Biochemist: The target is a secreted Streptomycetaceae protein, or possibly one domain of it: MTDGDSPAVGAAVVDGGSGRVGIVTGRQGPLVRLRPLGGGREWDANPARVRPAGRDELLSAQLAEVNARSRKPL

The starting binder is an antibody Fv, numbered sequentially along each chain: VH: QVQLVQSGAEVKKPGASVKVSCRASGYTFTYSVIHWVRQAPGQGLEWMGWSFPYNGETNYTQKFQGRVTLTTDTSINTAYMELSRLRPDDTAVYYCARNDLWYVFAFRLDPWGQGTLVTVSS VL: QSVLTQPPSASGSPGQSVTISCTGTSNGDVNIDYVSWYQHHPGKAPKLMIYEVSKRPSGVPDRFSGSKSGNTASLTVSGLQAEDEADYYCNSFDRDGAWVFGGGTKLTVL

Co-folded model of the target and the binder:
């Protein structure tokens, strides 16, 4: 029960509340804490709206991050 | 022991409203979502929506949007489902069920309440 | 019309195995990797039998098992017993986060 039901830190998810793809980093009370793929400010999401990211969703989000970085000079 | 205990059967006329209660015990009420599911006679299970006691957030299936209101009272660990403008085809057994949010990806309902029969007839 | 399709009935003799299917639409509207199965005896509350395709909650006998292939999840009941006669529902969620049940399968033990 406990090991198979442990929080999925590191999992890629879609937050249905914001439409964002994020990586699980922990919990904030009953909420799940997510970080963006490209780094930056974490946010807290309702776990009932969070679902696993599909391979295509993750790829699309990764491509969007690459495109956003190429539009910003170093 | 985690338990959900629902209010008793209701008989209503078309056009009325019904409010079914679901009292939770044995867990931290704000750490779960409460789902509502109904079964009309001869039909399958039909998901209606959920409410989140932590912050009052709800999600309703499109079919019930505008007629269903899901609320919670954290002082007495109780969830409520109110269905308005009742029609005879709203006759069903209404269940509450717990979706434990302790674990991410817990897409399961356990336990369920015992069910509340709502009969809508003239 | 449910996006999870189940046969309306299934049957087997005591001691045999029966498999109940639950097929999502081919366009991926439901996440078949997170199917749960519920047993429902009339007059009682539904009972969770399987979650996350193949995981069994504590207290559910190991003769209940789950699997998937492609966009079809399956519940297998082995060593059929009279008390297994019930309705069985699969359940998952769609892309919008709405939960959905299959239409249900009435399992008869002959």

Where do they meet?

Structural biologist: Heavy CDR2 lies against target Pro30, Leu31 and Asn46 to Arg49. Heavy CDR3 reaches target Arg27, Pro47 and a patch including Ala11, Val13 and Pro52, while the light chain touches target Arg51 and Pro52. All structures and binding effects here are computed estimates, not measurements.

Biochemist: How would heavy p.Tyr103Phe with light p.Arg95Leu change the interaction?

Structural biologist: The prediction is little change, so the starting design remains the incumbent, our best so far. Without its hydroxyl, the heavy 103 ring shifts from target Asp5 to Thr2 and Ser6. Light Arg95 only grazes target Arg51, whereas leucine makes a backbone hydrogen bond there, with no evident net benefit.

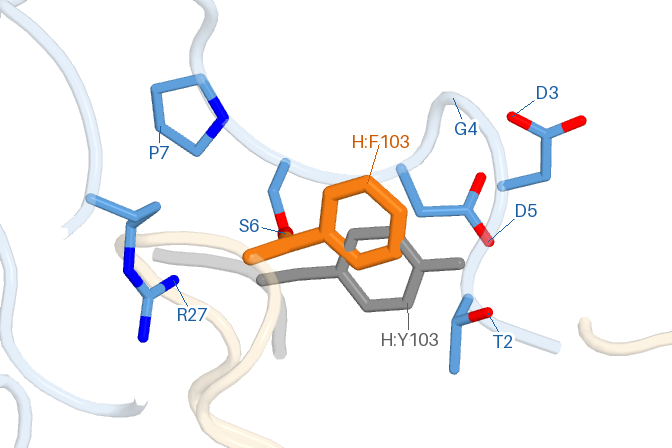
Heavy p.Tyr103Phe near target Thr2, Asp5 and Ser6, with the old side chain gray, the new orange and target residues blue. In every panel, a dashed line is a polar contact in that particular model; the discussion ignores those that don't recur across predictions.

Biochemist: Should heavy p.Asn59Arg with heavy p.Phe105Pro go into affinity maturation?

Structural biologist: No; predicted binding falls sharply, and the variant has no reliable placement. Proline removes the CDR3 ring lying against target Ala11, Val13, Arg51 and Pro52. Heavy Asn59 brushes target Arg49, which might repel an arginine. Either could be responsible.

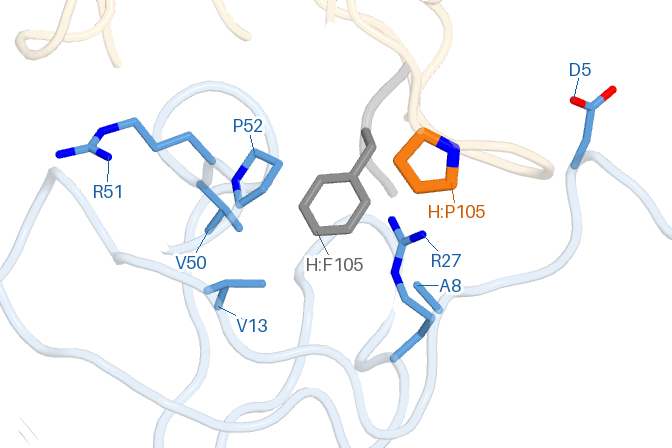
Heavy p.Phe105Pro, overlaid on the earlier pose, near target Val13, Arg51 and Pro52.

Biochemist: Does heavy p.Phe52Leu with light p.Tyr51Asp hurt binding?

Structural biologist: Yes, severely in the prediction, and the docking becomes uncertain. Leucine may not cover target Pro30, Leu31 and Asn46 as the flat ring does. Light Tyr51 has no lasting target contact, but a new charge in the framework could disturb nearby loops.

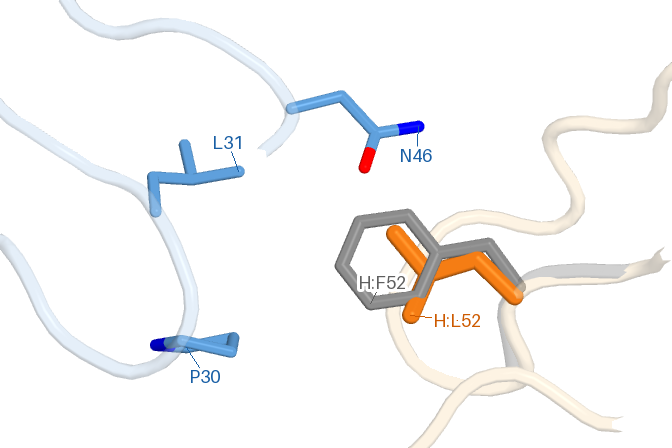
Heavy p.Phe52Leu, overlaid on the earlier pose, beside target Pro30, Leu31 and Asn46.

Biochemist: What would heavy p.Glu57Asp with heavy p.Tyr103Phe do to the interaction?

Structural biologist: They are predicted to strengthen it, and this variant becomes the incumbent. The shorter Asp57 gives up packing against target Arg49 but keeps that salt bridge and the hydrogen bond to target Asn46. Heavy Phe103 adds target Met1 and Ser6 to Asp5, and light Arg95 gains a backbone hydrogen bond to target Arg51. A less flexible acid may hold its partners more economically, though neither substitution is tested alone.

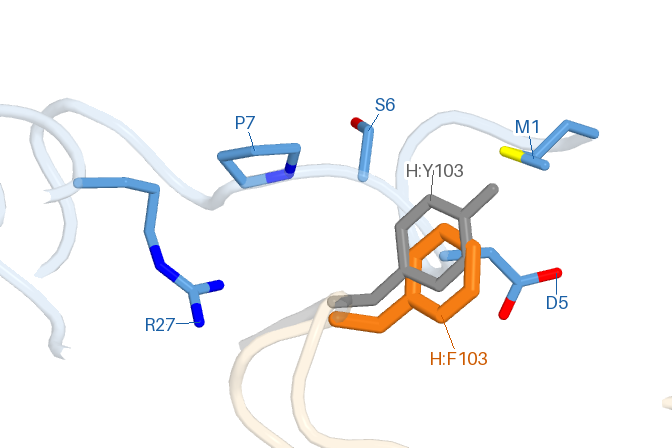
Heavy p.Tyr103Phe beside target Met1, Asp5 and Ser6.

Biochemist: Do heavy p.Tyr54Phe and heavy p.Phe103Leu belong in the maturation round?

Structural biologist: No; they are expected to weaken binding. Heavy Phe54 still rests on target Pro30 and Leu31, but the smaller heavy Leu103 keeps only target Asp5, losing Met1 and Ser6. That reduced coverage may be the cost, although the missing hydroxyl could also matter.

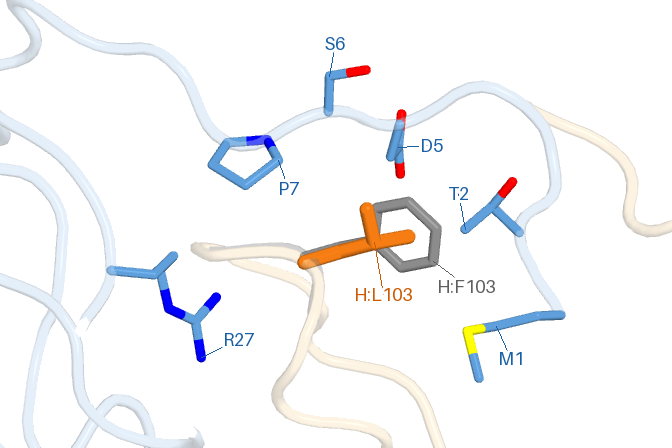
Heavy p.Phe103Leu near target Met1, Asp5 and Ser6.

Biochemist: Is binding harmed by heavy p.Phe107Ser with light p.Tyr34Arg?

Structural biologist: Yes, modelled binding drops. Serine loses the ring's packing against target Arg51 and Pro52, light Arg34 hardly reaches Pro52, and light Phe93 comes away from Arg51. Heavy Val104 and Phe105 pick up target Pro47 and Pro7, respectively, apparently too little to replace the aromatic cover.

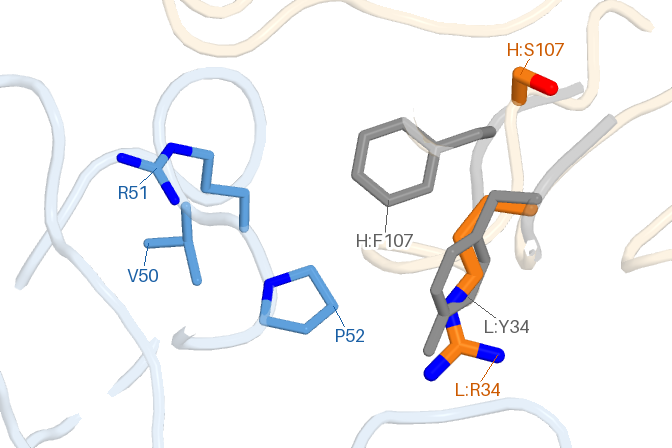
Heavy p.Phe107Ser and light p.Tyr34Arg near target Arg51 and Pro52.

Biochemist: How would heavy p.Asn59Asp with heavy p.Leu101Ile affect the interaction?

Structural biologist: The predicted effect is negligible, so the incumbent stays. Asp59 turns a glancing contact with target Arg49 into a salt bridge. Ile101 keeps the backbone hydrogen bond to target Arg27 and the packing on Pro47, but loses Ala48. Gain and loss may cancel, or both may be minor.

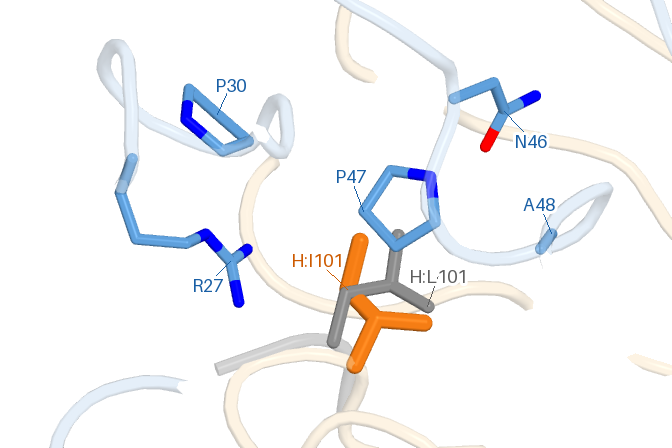
Heavy p.Leu101Ile near target Arg27, Pro47 and Ala48.

Biochemist: Should heavy p.Asn99Arg with heavy p.Trp102Met be carried into maturation?

Structural biologist: Yes; predicted binding improves, giving a new incumbent. Arg99 just reaches target Pro47 and Ala48, where asparagine has no stable contact. Met102 preserves the backbone hydrogen bond to target Arg27, so that bond needs no indole ring. Heavy Phe105 loses target Arg51. These contacts don't explain the gain.

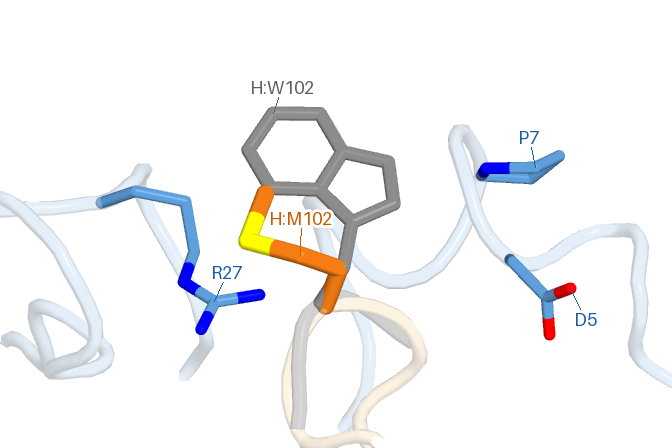
Heavy p.Trp102Met near target Asp5, Pro7 and Arg27.

Biochemist: Does heavy p.Phe52Asp with heavy p.Thr58Ile impair binding?

Structural biologist: Yes, the predicted loss is large. Asp52 hydrogen-bonds to target Asn46 but abandons Pro30 and Leu31, and heavy Val33 loses target Ala48. Ile58 retains the backbone hydrogen bond to target Arg49. I suspect one polar bond poorly replaces a ring on this hydrophobic patch, though isoleucine may contribute.

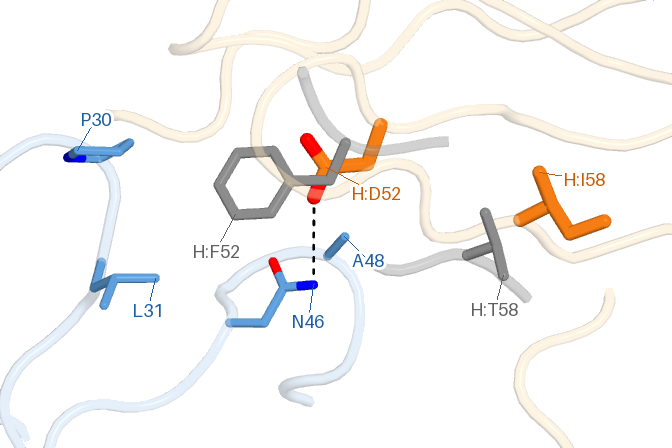
Heavy p.Phe52Asp and p.Thr58Ile near target Pro30, Leu31, Asn46 and Ala48.

Biochemist: How would the interaction respond to heavy p.Tyr31Gly with heavy p.Asp57Trp?

Structural biologist: It is expected to weaken greatly, with no trustworthy binding arrangement. Glycine removes the CDR1 ring that covers target Gly29 and Pro30. Bulky, neutral tryptophan cannot reproduce the acid's salt bridge to target Arg49 and may disrupt the hydrogen bond to Asn46.

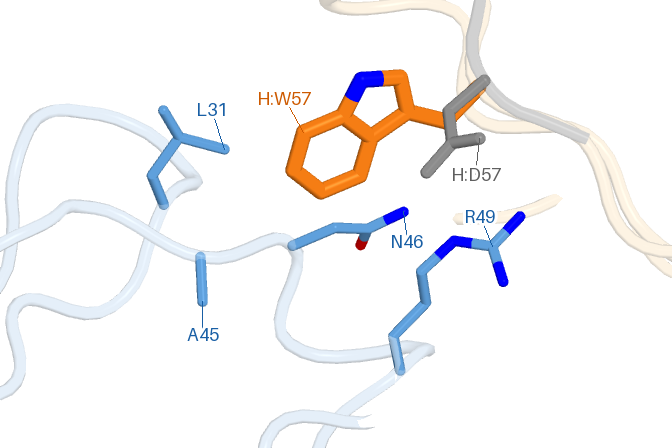
Heavy p.Asp57Trp, overlaid on the earlier pose, near target Asn46 and Arg49.

Biochemist: Should maturation include heavy p.Phe107Leu with light p.Glu52Pro?

Structural biologist: No; they seem to undermine binding in the model. Like serine, leucine fails to hold target Arg51 and Pro52, suggesting that hydrophobicity alone is insufficient. Heavy Val33 loses target Ala48, heavy Val104 loses target Ala8 and Val32, and heavy Phe105 gains target Pro7. Neither residue at light 52 steadily touches the target, but proline could reshape that loop.

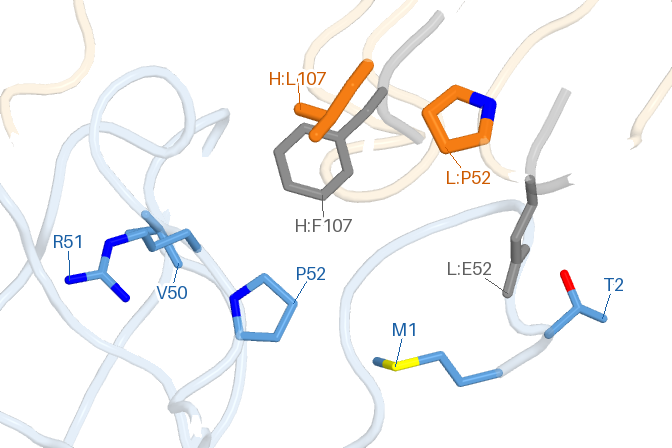
Heavy p.Phe107Leu and light p.Glu52Pro, shown with target Val50, Arg51 and Pro52.

Biochemist: Does heavy p.Val33Ala with heavy p.Arg108Tyr hurt binding?

Structural biologist: No, it is predicted to help, and this variant takes over as incumbent. Alanine only skims target Ala48, which valine packs against, and neither residue at heavy 108 makes lasting contact. However, heavy Phe52 gains target Pro47, and heavy Val104 trades target Ala8 and Val32 for Val50. The benefit may come indirectly, as the loops settle differently.

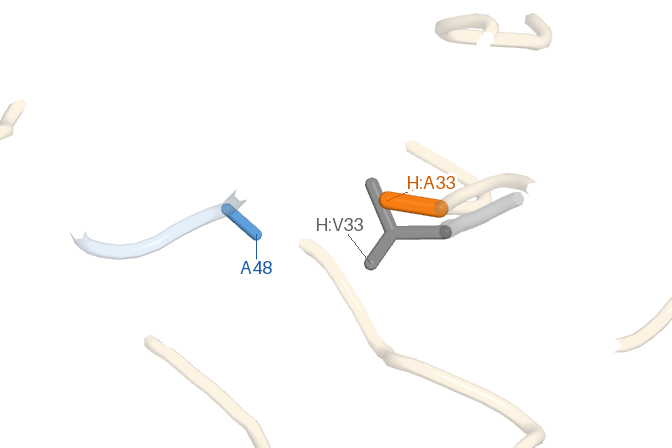
Heavy p.Val33Ala beside target Ala48.

Biochemist: How would heavy p.Tyr31Trp with light p.Arg95Gln alter the interaction?

Structural biologist: Predicted binding becomes much weaker, and no convincing complex emerges. Tryptophan may be too large for tyrosine's place against target Gly29 and Pro30. Light Arg95 bonds to target Arg51 through backbone, as leucine also can, so glutamine's role is unclear.

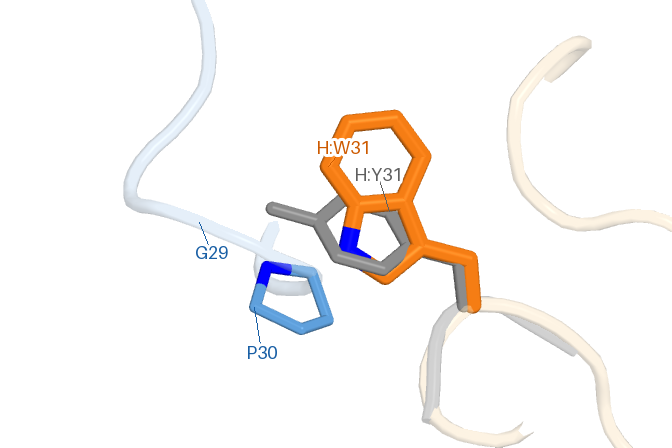
Heavy p.Tyr31Trp, overlaid on the earlier pose, beside target Gly29 and Pro30.

Biochemist: Should heavy p.Arg99Pro with light p.Tyr34Gly enter the maturation round?

Structural biologist: No; expected binding deteriorates badly, leaving the orientation unresolved. Arg99 has only marginal contact with target Pro47 and Ala48, but proline could distort the base of heavy CDR3. Glycine meanwhile strips a ring from target Pro52.

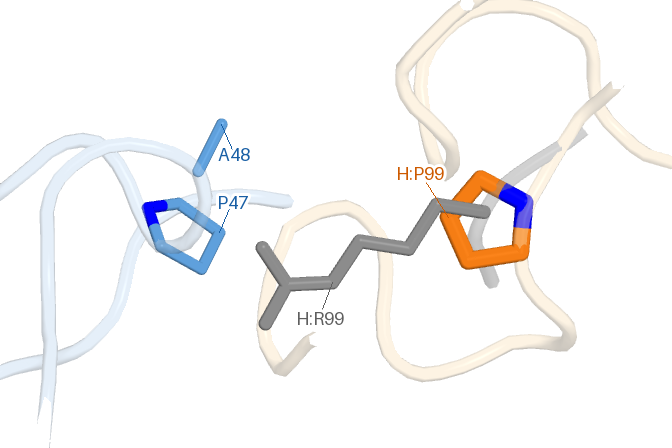
Heavy p.Arg99Pro, overlaid on the earlier pose, near target Pro47 and Ala48.

Biochemist: Is heavy p.Phe52His with heavy p.Val104Trp detrimental?

Structural biologist: Yes, very, according to the prediction. The more polar histidine touches and hydrogen-bonds to target Asn46 but loses Pro30, Leu31 and Pro47. Trp104 leaves target Pro47 and Val50 for Ala8, Val24, Arg27 and Val32, while heavy Met102 exchanges its backbone hydrogen bond to Arg27 for packing. The new contacts apparently don't repay those displaced.

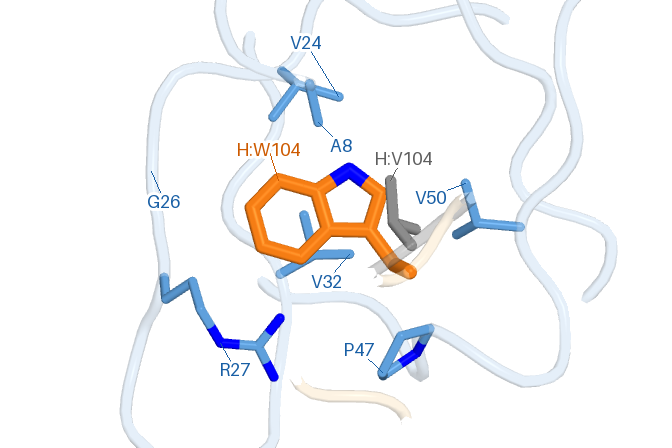
Heavy p.Val104Trp among target Ala8, Val24, Arg27, Val32, Pro47 and Val50.

Biochemist: What would heavy p.Arg99Ile with heavy p.Phe103Ile do to binding?

Structural biologist: They would greatly weaken it in the model, which finds no dependable pose. The incumbent's contacts here are modest: Arg99 skims target Pro47 and Ala48, and Phe103 now touches only target Met1. Perhaps two beta-branched residues change the shape of CDR3.

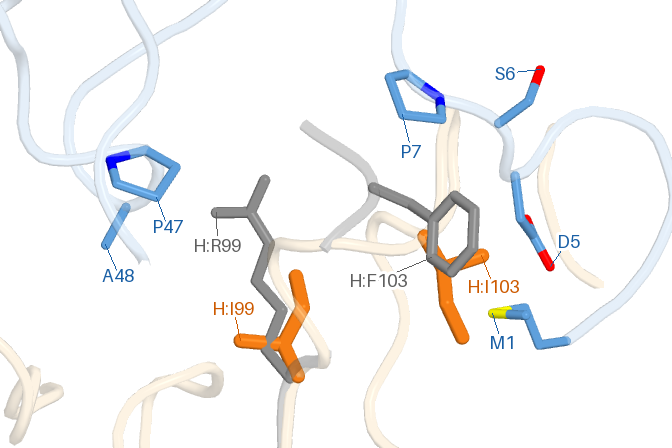
Heavy p.Phe103Ile and p.Arg99Ile, overlaid on the earlier pose, near target Met1, Pro47 and Ala48.

Biochemist: Are heavy p.Tyr54Trp and heavy p.Leu101Ala worth taking into maturation?

Structural biologist: No; computed binding is far poorer. Trp54 still covers target Pro30 and Leu31. Ala101 keeps the backbone hydrogen bond to target Arg27 but loses Pro47 and Ala48. Heavy Asp57 and Val104 also lose packing against target Arg49 and Val50, respectively. Since Ile101 keeps Pro47 in a neutral variant, side-chain bulk there plausibly matters, though Trp54 may share the blame.

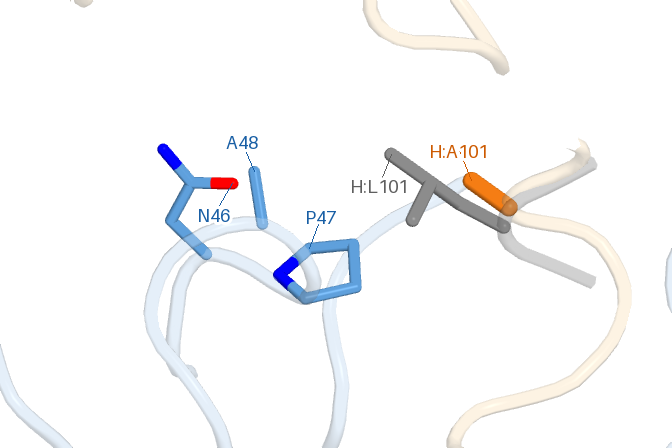
Heavy p.Leu101Ala beside target Pro47 and Ala48.

Biochemist: Does heavy p.Arg99Gln with heavy p.Phe105Leu hurt binding?

Structural biologist: Yes, predicted binding drops steeply and the placement becomes unreliable. Leucine may not span target Ala8, Ala11, Val13 and Pro52 as phenylalanine does. Glutamine removes a charge near target Pro47 and Ala48, but the starting design docks with Asn99, so docking doesn't strictly require arginine.

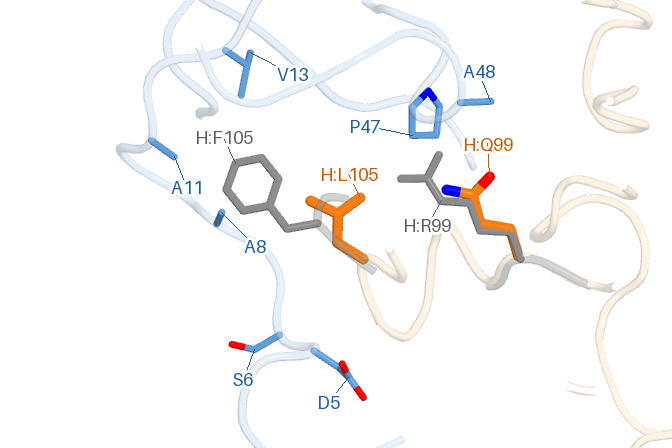
Heavy p.Phe105Leu and p.Arg99Gln, overlaid on the earlier pose, near target Ala8, Ala11, Val13, Pro47 and Ala48.

Biochemist: Which design comes out best overall?

Structural biologist: The incumbent, carrying heavy p.Val33Ala, p.Glu57Asp, p.Asn99Arg, p.Trp102Met, p.Tyr103Phe and p.Arg108Tyr, with the light chain unchanged. Its interface is confidently modelled, and its predicted binding is far better than at the start.

Its sequence is: VH: QVQLVQSGAEVKKPGASVKVSCRASGYTFTYSAIHWVRQAPGQGLEWMGWSFPYNGDTNYTQKFQGRVTLTTDTSINTAYMELSRLRPDDTAVYYCARRDLMFVFAFYLDPWGQGTLVTVSS VL: QSVLTQPPSASGSPGQSVTISCTGTSNGDVNIDYVSWYQHHPGKAPKLMIYEVSKRPSGVPDRFSGSKSGNTASLTVSGLQAEDEADYYCNSFDRDGAWVFGGGTKLTVL

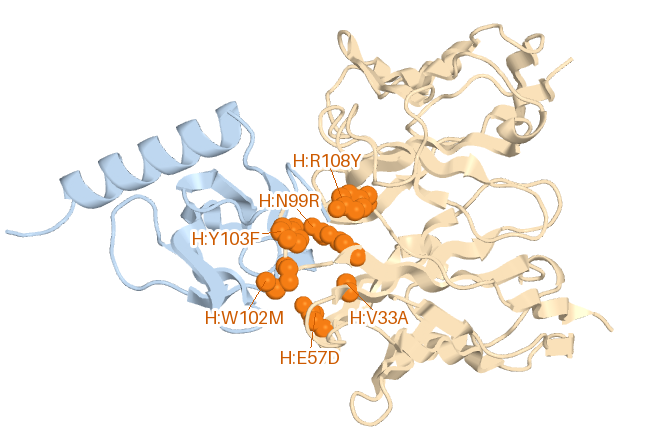
The final complex, with the target pale blue, the binder pale orange and side chains that differ from the start as orange spheres.

Biochemist: So what does this target want from a binder?

Structural biologist: The predictions favor aromatic cover on two largely nonpolar patches. Heavy Tyr31, Phe52 and Tyr54 gather around target Pro30, while heavy Phe105, heavy Phe107 and light Tyr34 surround target Pro52. Between them, heavy Trp50 lies against target Ala48 and Arg49, and medium-sized aliphatic residues at heavy 101 and 104 cover target Pro47. A short acid at heavy 57 suits target Asn46 and Arg49, and backbone hydrogen bonds hold target Arg27, Arg49 and Arg51.

They also favor retaining heavy Ala33, Arg99, Met102, Phe103 and Tyr108, though paired substitutions leave individual credit uncertain. With the same caveat, they argue against trading the rings at heavy 52, 105 and 107 for smaller or polar residues, introducing tryptophan at heavy 31, 54, 57 or 104, trimming heavy 101 to alanine, or putting proline at heavy 99 or 105.